The surface covered by this minibinder ran across several helices of its target and onto the neighbouring strands, mixing hydrophobic side chains with exposed backbone. The target was a barstar family protein from Bacteroidota.

Target sequence: MVKKITLDLKNQTIEDFHKEIKQKLGFPDFYGANVNALIDCMSSMRFPEERMSNITLDKDEILIIECKGLSQSNIVVLNNFLISIEHVNQRELKRGNSPSIYLCIV

Starting binder: SEQEKLLKLLKDNFKSTMNSLKSIYKKQKDKEPPAKIKVKEQDKNEQRQPTSEEILKNLDKLEKIEDEAVEKLEKEIKQ

Backbone model:
């Protein structure tokens, strides 16, 4: 079972990126808009009791993040995004679970 | 099965996309001036400009995690 969102990262500032992903994944108003907050909120998708995302994933469910404009994106944003996905998936692996997030680049 | 078709599609698209990004940043790495060495904790904020080499490392890490997960899923589907 698969859920999917689409991000457009072309020419985004760091602030633009956090606003878009907060909107697309439904992070709470207190979202700190930093990499640690991003990792925590995305990791919470498999723990719906934490209520830090409107997207929830069952244990065997994955989220595909379809990204537009990555070749024209801010390199700082790209690096932070990649680091965040890697950390989320490593947390799942350490818990004995499958990774929760797959990147699809268009 | 439908899961197998989706898995193959994700696997193929992911590899193609990663190869394209790696090619872009490998060319950019060759043109970059000498990397500024991060020296202290002072440069650890999230607005620091990463090098192309850092991007390439992070792409490799993500690719490895996803490849391993795909292999595990393929084995589970066949059982």

The binder lay against it with two helices and the long loop between them. Every structure and binding effect here came from calculation, not experiment.

## K44F and E46D

We began with K44F and E46D, and predicted binding improved. In the binder's loop, K44 had made no steady contact, whereas F44 settled against target V35, N36, I39, I83 and H87. D46 kept the glutamate's contacts, including hydrogen bonds to target V35 and N80. Covering a largely hydrophobic patch plausibly helped, though neither edit was tested alone. This variant became the current lead.

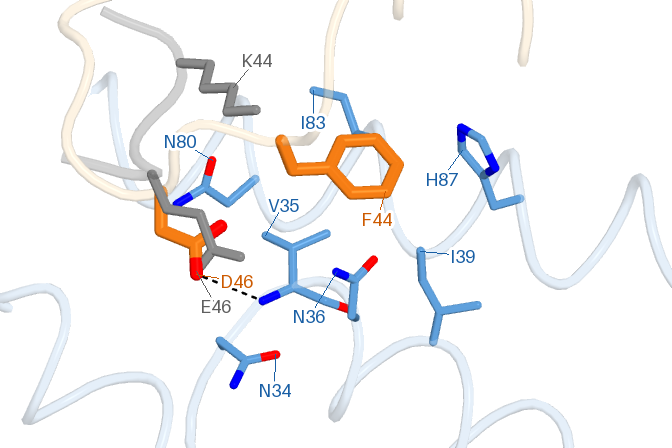
K44F and E46D near target V35, I39, N80, I83 and H87, with old side chains gray, new ones orange and target residues blue. Only one of the repeated predictions is pictured each time, with dashes for its possible hydrogen bonds; a bond that most other predictions lack is treated as absent in the text.

## K61R and E66V

With K61R and E66V in place, predicted binding fell sharply. In the binder's second helix, K61 had touched target E86, and E66 had rested on target Y102. The variant could not be placed reliably on the target, so there were no new contacts to explain the loss.

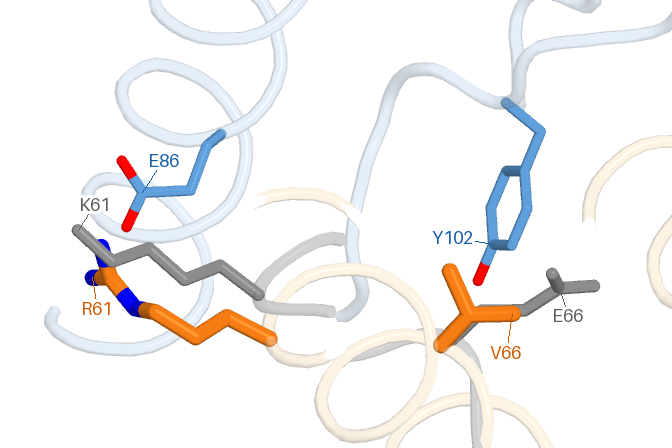
K61R and E66V laid onto the earlier pose, beside target E86 and Y102.

## E2L and I55R

Relative to the current lead, E2L with I55R greatly weakened the modelled association. Binder E2 had no steady partner, but I55, in the second helix, had nestled against target I75, L78 and N79. No convincing pose emerged. A charge in that mostly greasy site was the likelier cause.

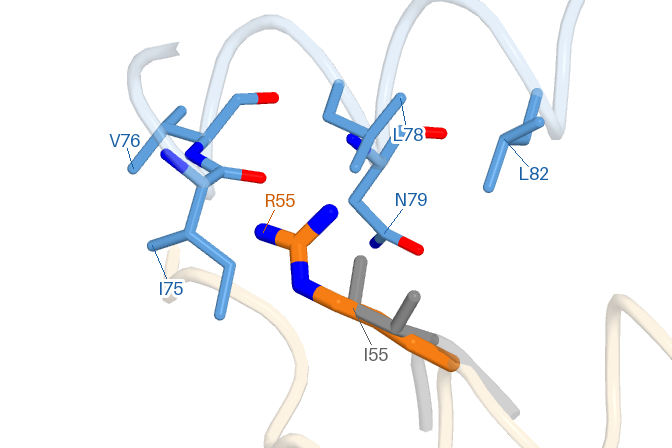
I55R laid onto the earlier pose, near target I75, L78, N79 and L82.

## T17I and F44K

Next came T17I and F44K, and computed binding worsened. In the binder's first helix, I17 still touched target I105 but lacked the hydroxyl that had bonded to its backbone. K44 merely grazed target N36, abandoning the patch that phenylalanine had covered. Either loss could have mattered.

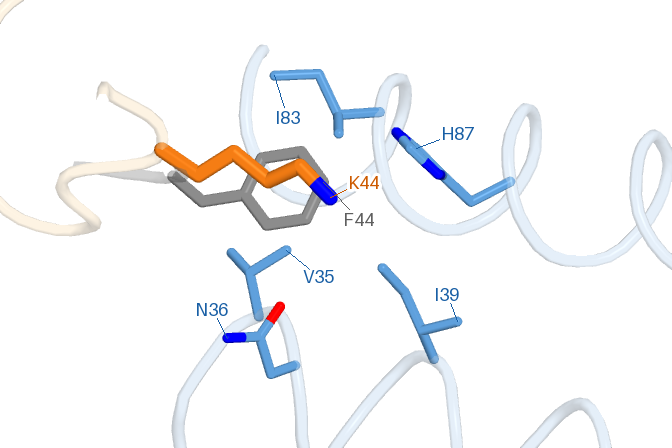
F44K beside target V35, N36, I39, I83 and H87.

## Q3K

With Q3K in place, predicted binding rose. Neither residue, near the start of the binder's first helix, touched the target steadily, so the contacts did not explain the gain. K3 joined the current lead.

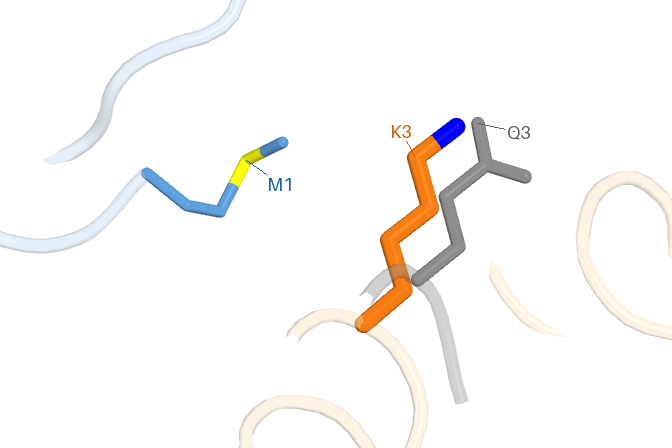
Q3K with target M1.

## L10Y

Against the current lead, L10Y weakened the modelled association. Tyrosine leaned on target Y102, as leucine had. Despite gains on the binder's second helix, its first helix lost L9's contact with target I64 and T17's hydrogen bond to target I105. Perhaps the changed shape shifted that helix.

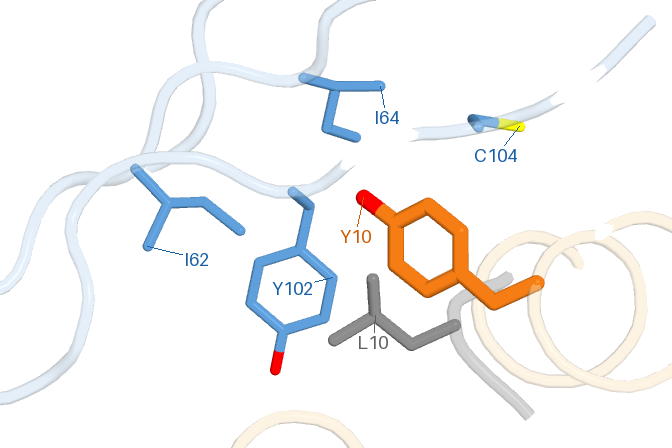
L10Y among target I62, I64, Y102 and C104.

## F44W and E66L

For F44W with E66L, predicted binding held about steady. W44 covered much the same patch as phenylalanine, apart from target N36. L66 touched target P99 as well as Y102, while binder I65 lost N89 and P99. The exchange brought no clear advantage, and the current lead stayed.

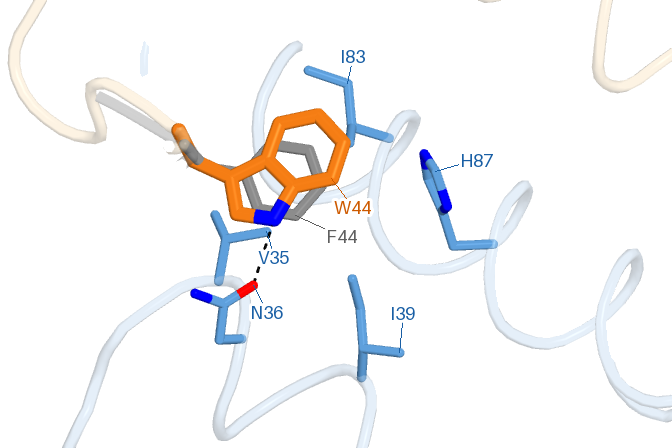
F44W beside target V35, N36, I39, I83 and H87.

## L10F and I55F

With L10F and I55F in place, computed binding fell. Both rings reached further, F10 adding target C104 and F55 adding target L82. Yet binder L9 left I64, L21 left L70, and T17 lost its bond to I105. The extra contacts may have come at the expense of the first helix's seating.

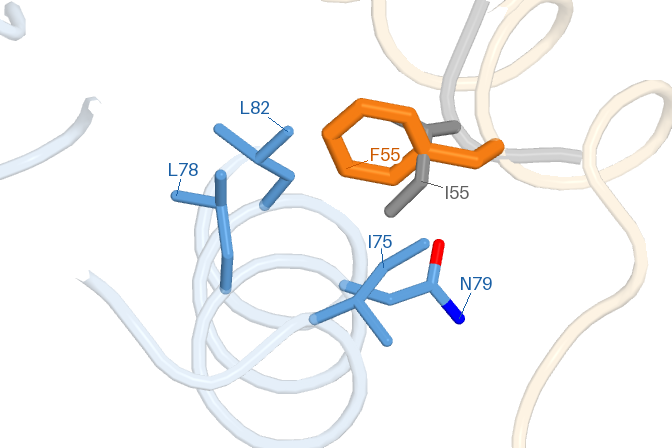
I55F against target I75, L78, N79 and L82.

## L10T

Compared with the current lead, L10T weakened the predicted association. The small, polar threonine left target Y102 and only brushed L103 and C104. The L9 contact and T17 hydrogen bond vanished again, despite a new salt bridge from binder K61 to target E86. Bulk alone therefore could not explain this position's sensitivity.

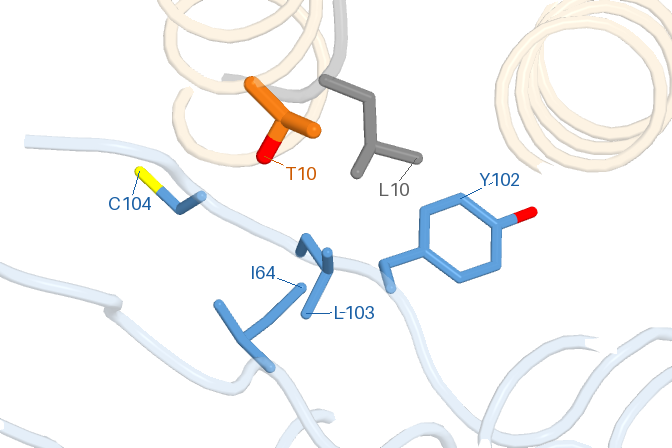
L10T near target I64, Y102, L103 and C104.

## F14V and E66Y

We then came to F14V and E66Y, and modelled binding improved. In the binder's first helix, F14 had only skimmed target L103, whereas V14 met Y102. Y66 kept the glutamate's contact with Y102 and hydrogen-bonded to the backbone of target I101 and L103. Tyrosine plausibly suited a strand offering both a ring and free backbone groups, though the credit could not be divided. Both edits entered the current lead.

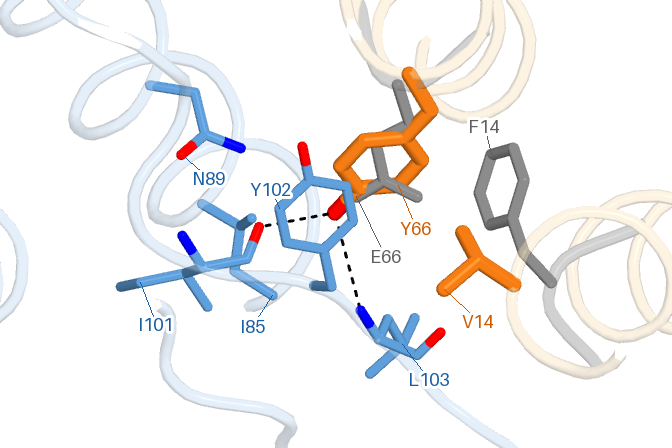
F14V and E66Y around target I85, N89, I101, Y102 and L103.

## Q47T

With Q47T in place, predicted binding stayed about level. The glutamine in the binder's loop had grazed target I14 and V76, and threonine sat more firmly on I14. That apparently counted for little, and Q47 was retained.

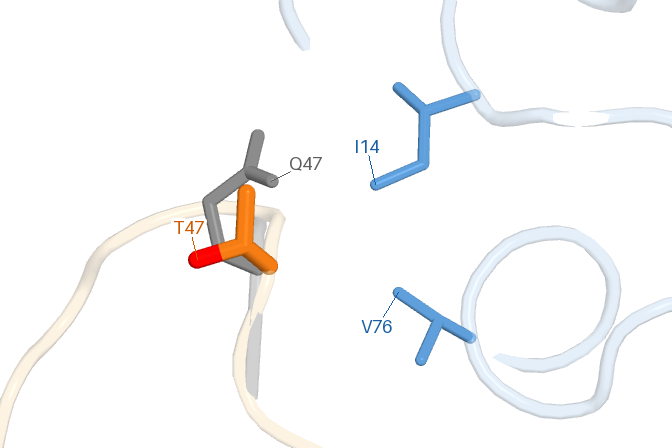
Q47T near target I14 and V76.

## L21S and Y66F

Relative to the current lead, L21S with Y66F weakened the computed association. Serine, in the binder's first helix, scarcely reached target L70 and I105, where leucine had fitted. F66 stayed on target Y102 but had no hydroxyl for the backbone bonds. Lost hydrophobic packing and lost hydrogen bonding could each have contributed.

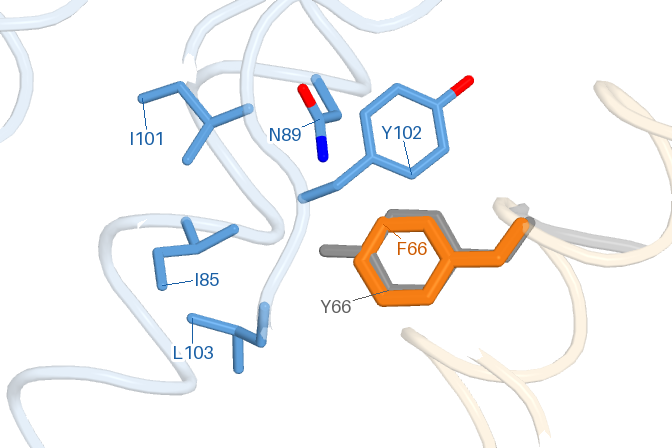
Y66F beside target I101, Y102 and L103.

## V14L and F44L

For V14L with F44L, predicted binding was essentially unchanged. L14 kept valine's contact with target Y102, while L44 only brushed target N36, I83 and H87. Binder Y66 also lost its bond to L103. Full coverage of the patch at position 44 thus seemed dispensable here. Neither edit was kept.

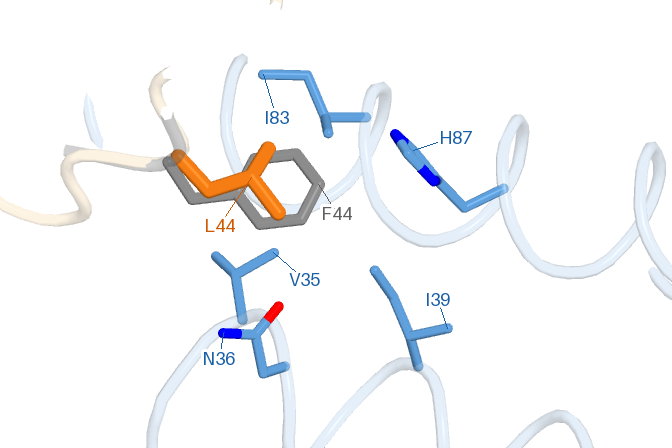
F44L near target V35, N36, I39, I83 and H87.

## L10V and F44V

With L10V and F44V in place, modelled binding stayed roughly level, and the current lead stood. V10 preserved the contact with target Y102, and T17's hydrogen bond survived. V44 made no steady contact at all. The earlier gain in the loop may therefore have owed something to removing lysine, or to D46.

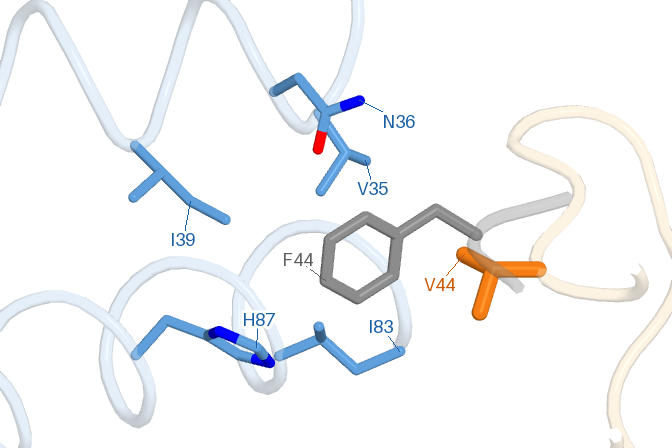
F44V with target V35, N36, I39, I83 and H87.

## L10K and L21M

Against the current lead, L10K with L21M weakened the predicted association. K10 still touched target Y102, and M21 added L103 to leucine's partners, L70 and I105. Binder N13 and T17 now bonded to the backbone of L103, while T17 lost its bond to I105 and Y66 its bond to L103. This suggested that the first helix had slipped again.

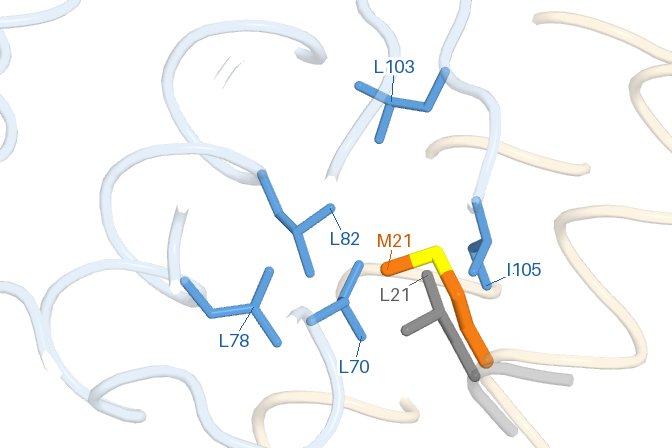
L21M among target L70, L78, L82, L103 and I105.

## A35E

For A35E, computed binding held about steady. Neither residue at this position in the binder's loop made steady target contact, which probably left the new charge little to influence. Alanine was retained.

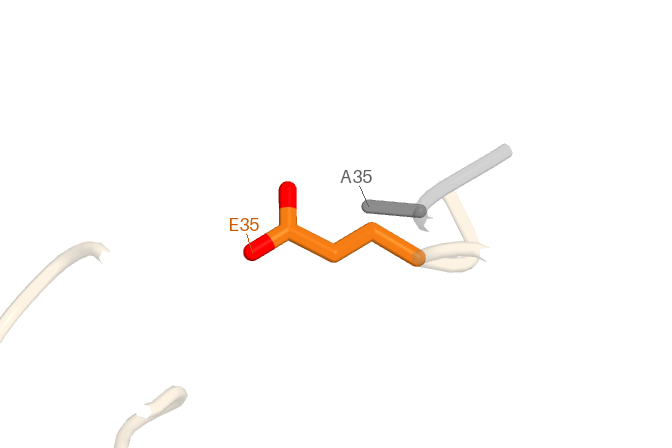
A35E, with no target residue close enough to be drawn.

## I65V and Y66F

With I65V and Y66F in place, predicted binding fell steeply. The shorter V65 kept target N89, L93 and P99 but lost Q90, and F66 again gave up the backbone hydrogen bonds. Binder N58 and L62 also stopped packing against target L82, suggesting that these small trims together loosened the second helix.

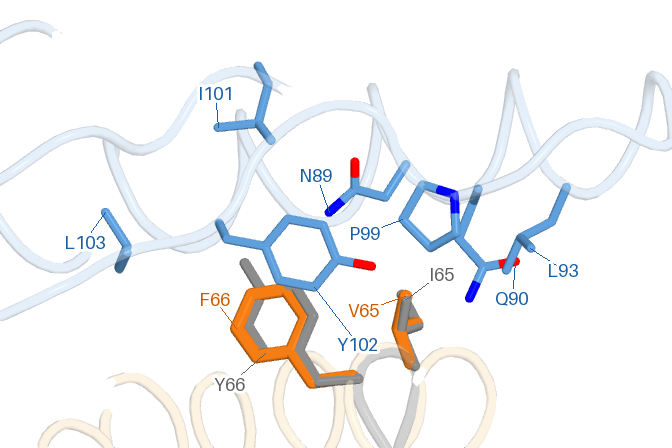
I65V and Y66F near target N89, Q90, L93, P99, I101, Y102 and L103.

## What the target wanted

The best design carried Q3K, F14V, K44F, E46D and E66Y. Its predicted binding was far better than that of the start, with a confidently modelled interface.

Final binder: SEKEKLLKLLKDNVKSTMNSLKSIYKKQKDKEPPAKIKVKEQDFNDQRQPTSEEILKNLDKLEKIYDEAVEKLEKEIKQ

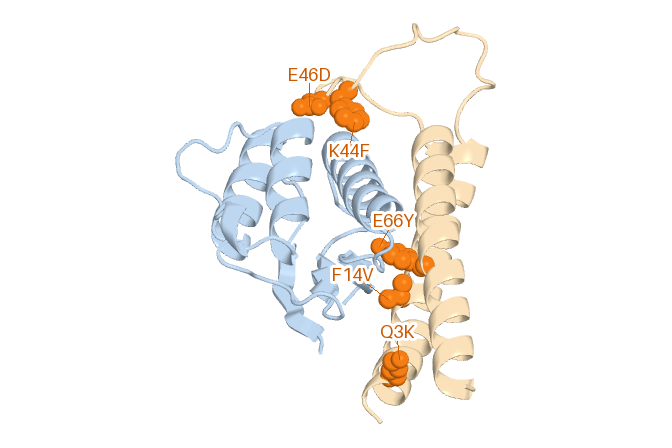
The final complex, with the target pale blue, the binder pale orange and the changed side chains as orange spheres.

On the binder's first helix, the predictions favored leucine or valine at 10 and 14 against target Y102, threonine at 17 bonding to the backbone of I105, and leucine at 21 against L70. In the loop, they favored an uncharged, hydrophobic residue at 44, though not necessarily a ring, with D46 beside target V35 and N80. Lysine at 3 helped for reasons unseen.

On the second helix, they favored I55 against target I75 and L78, I65 against N89 through P99, and tyrosine at 66, pairing ring contact with backbone hydrogen bonds. Unedited Y25, P50, N58, L59 and L62 also carried the modelled interface.

The predictions argued against aromatic, polar or charged residues at binder position 10. Judging only from paired edits, they also discouraged lysine at 44, arginine or phenylalanine at 55, shortening 21 or 65, removing the hydroxyl at 17 or 66, and combining R61 with V66.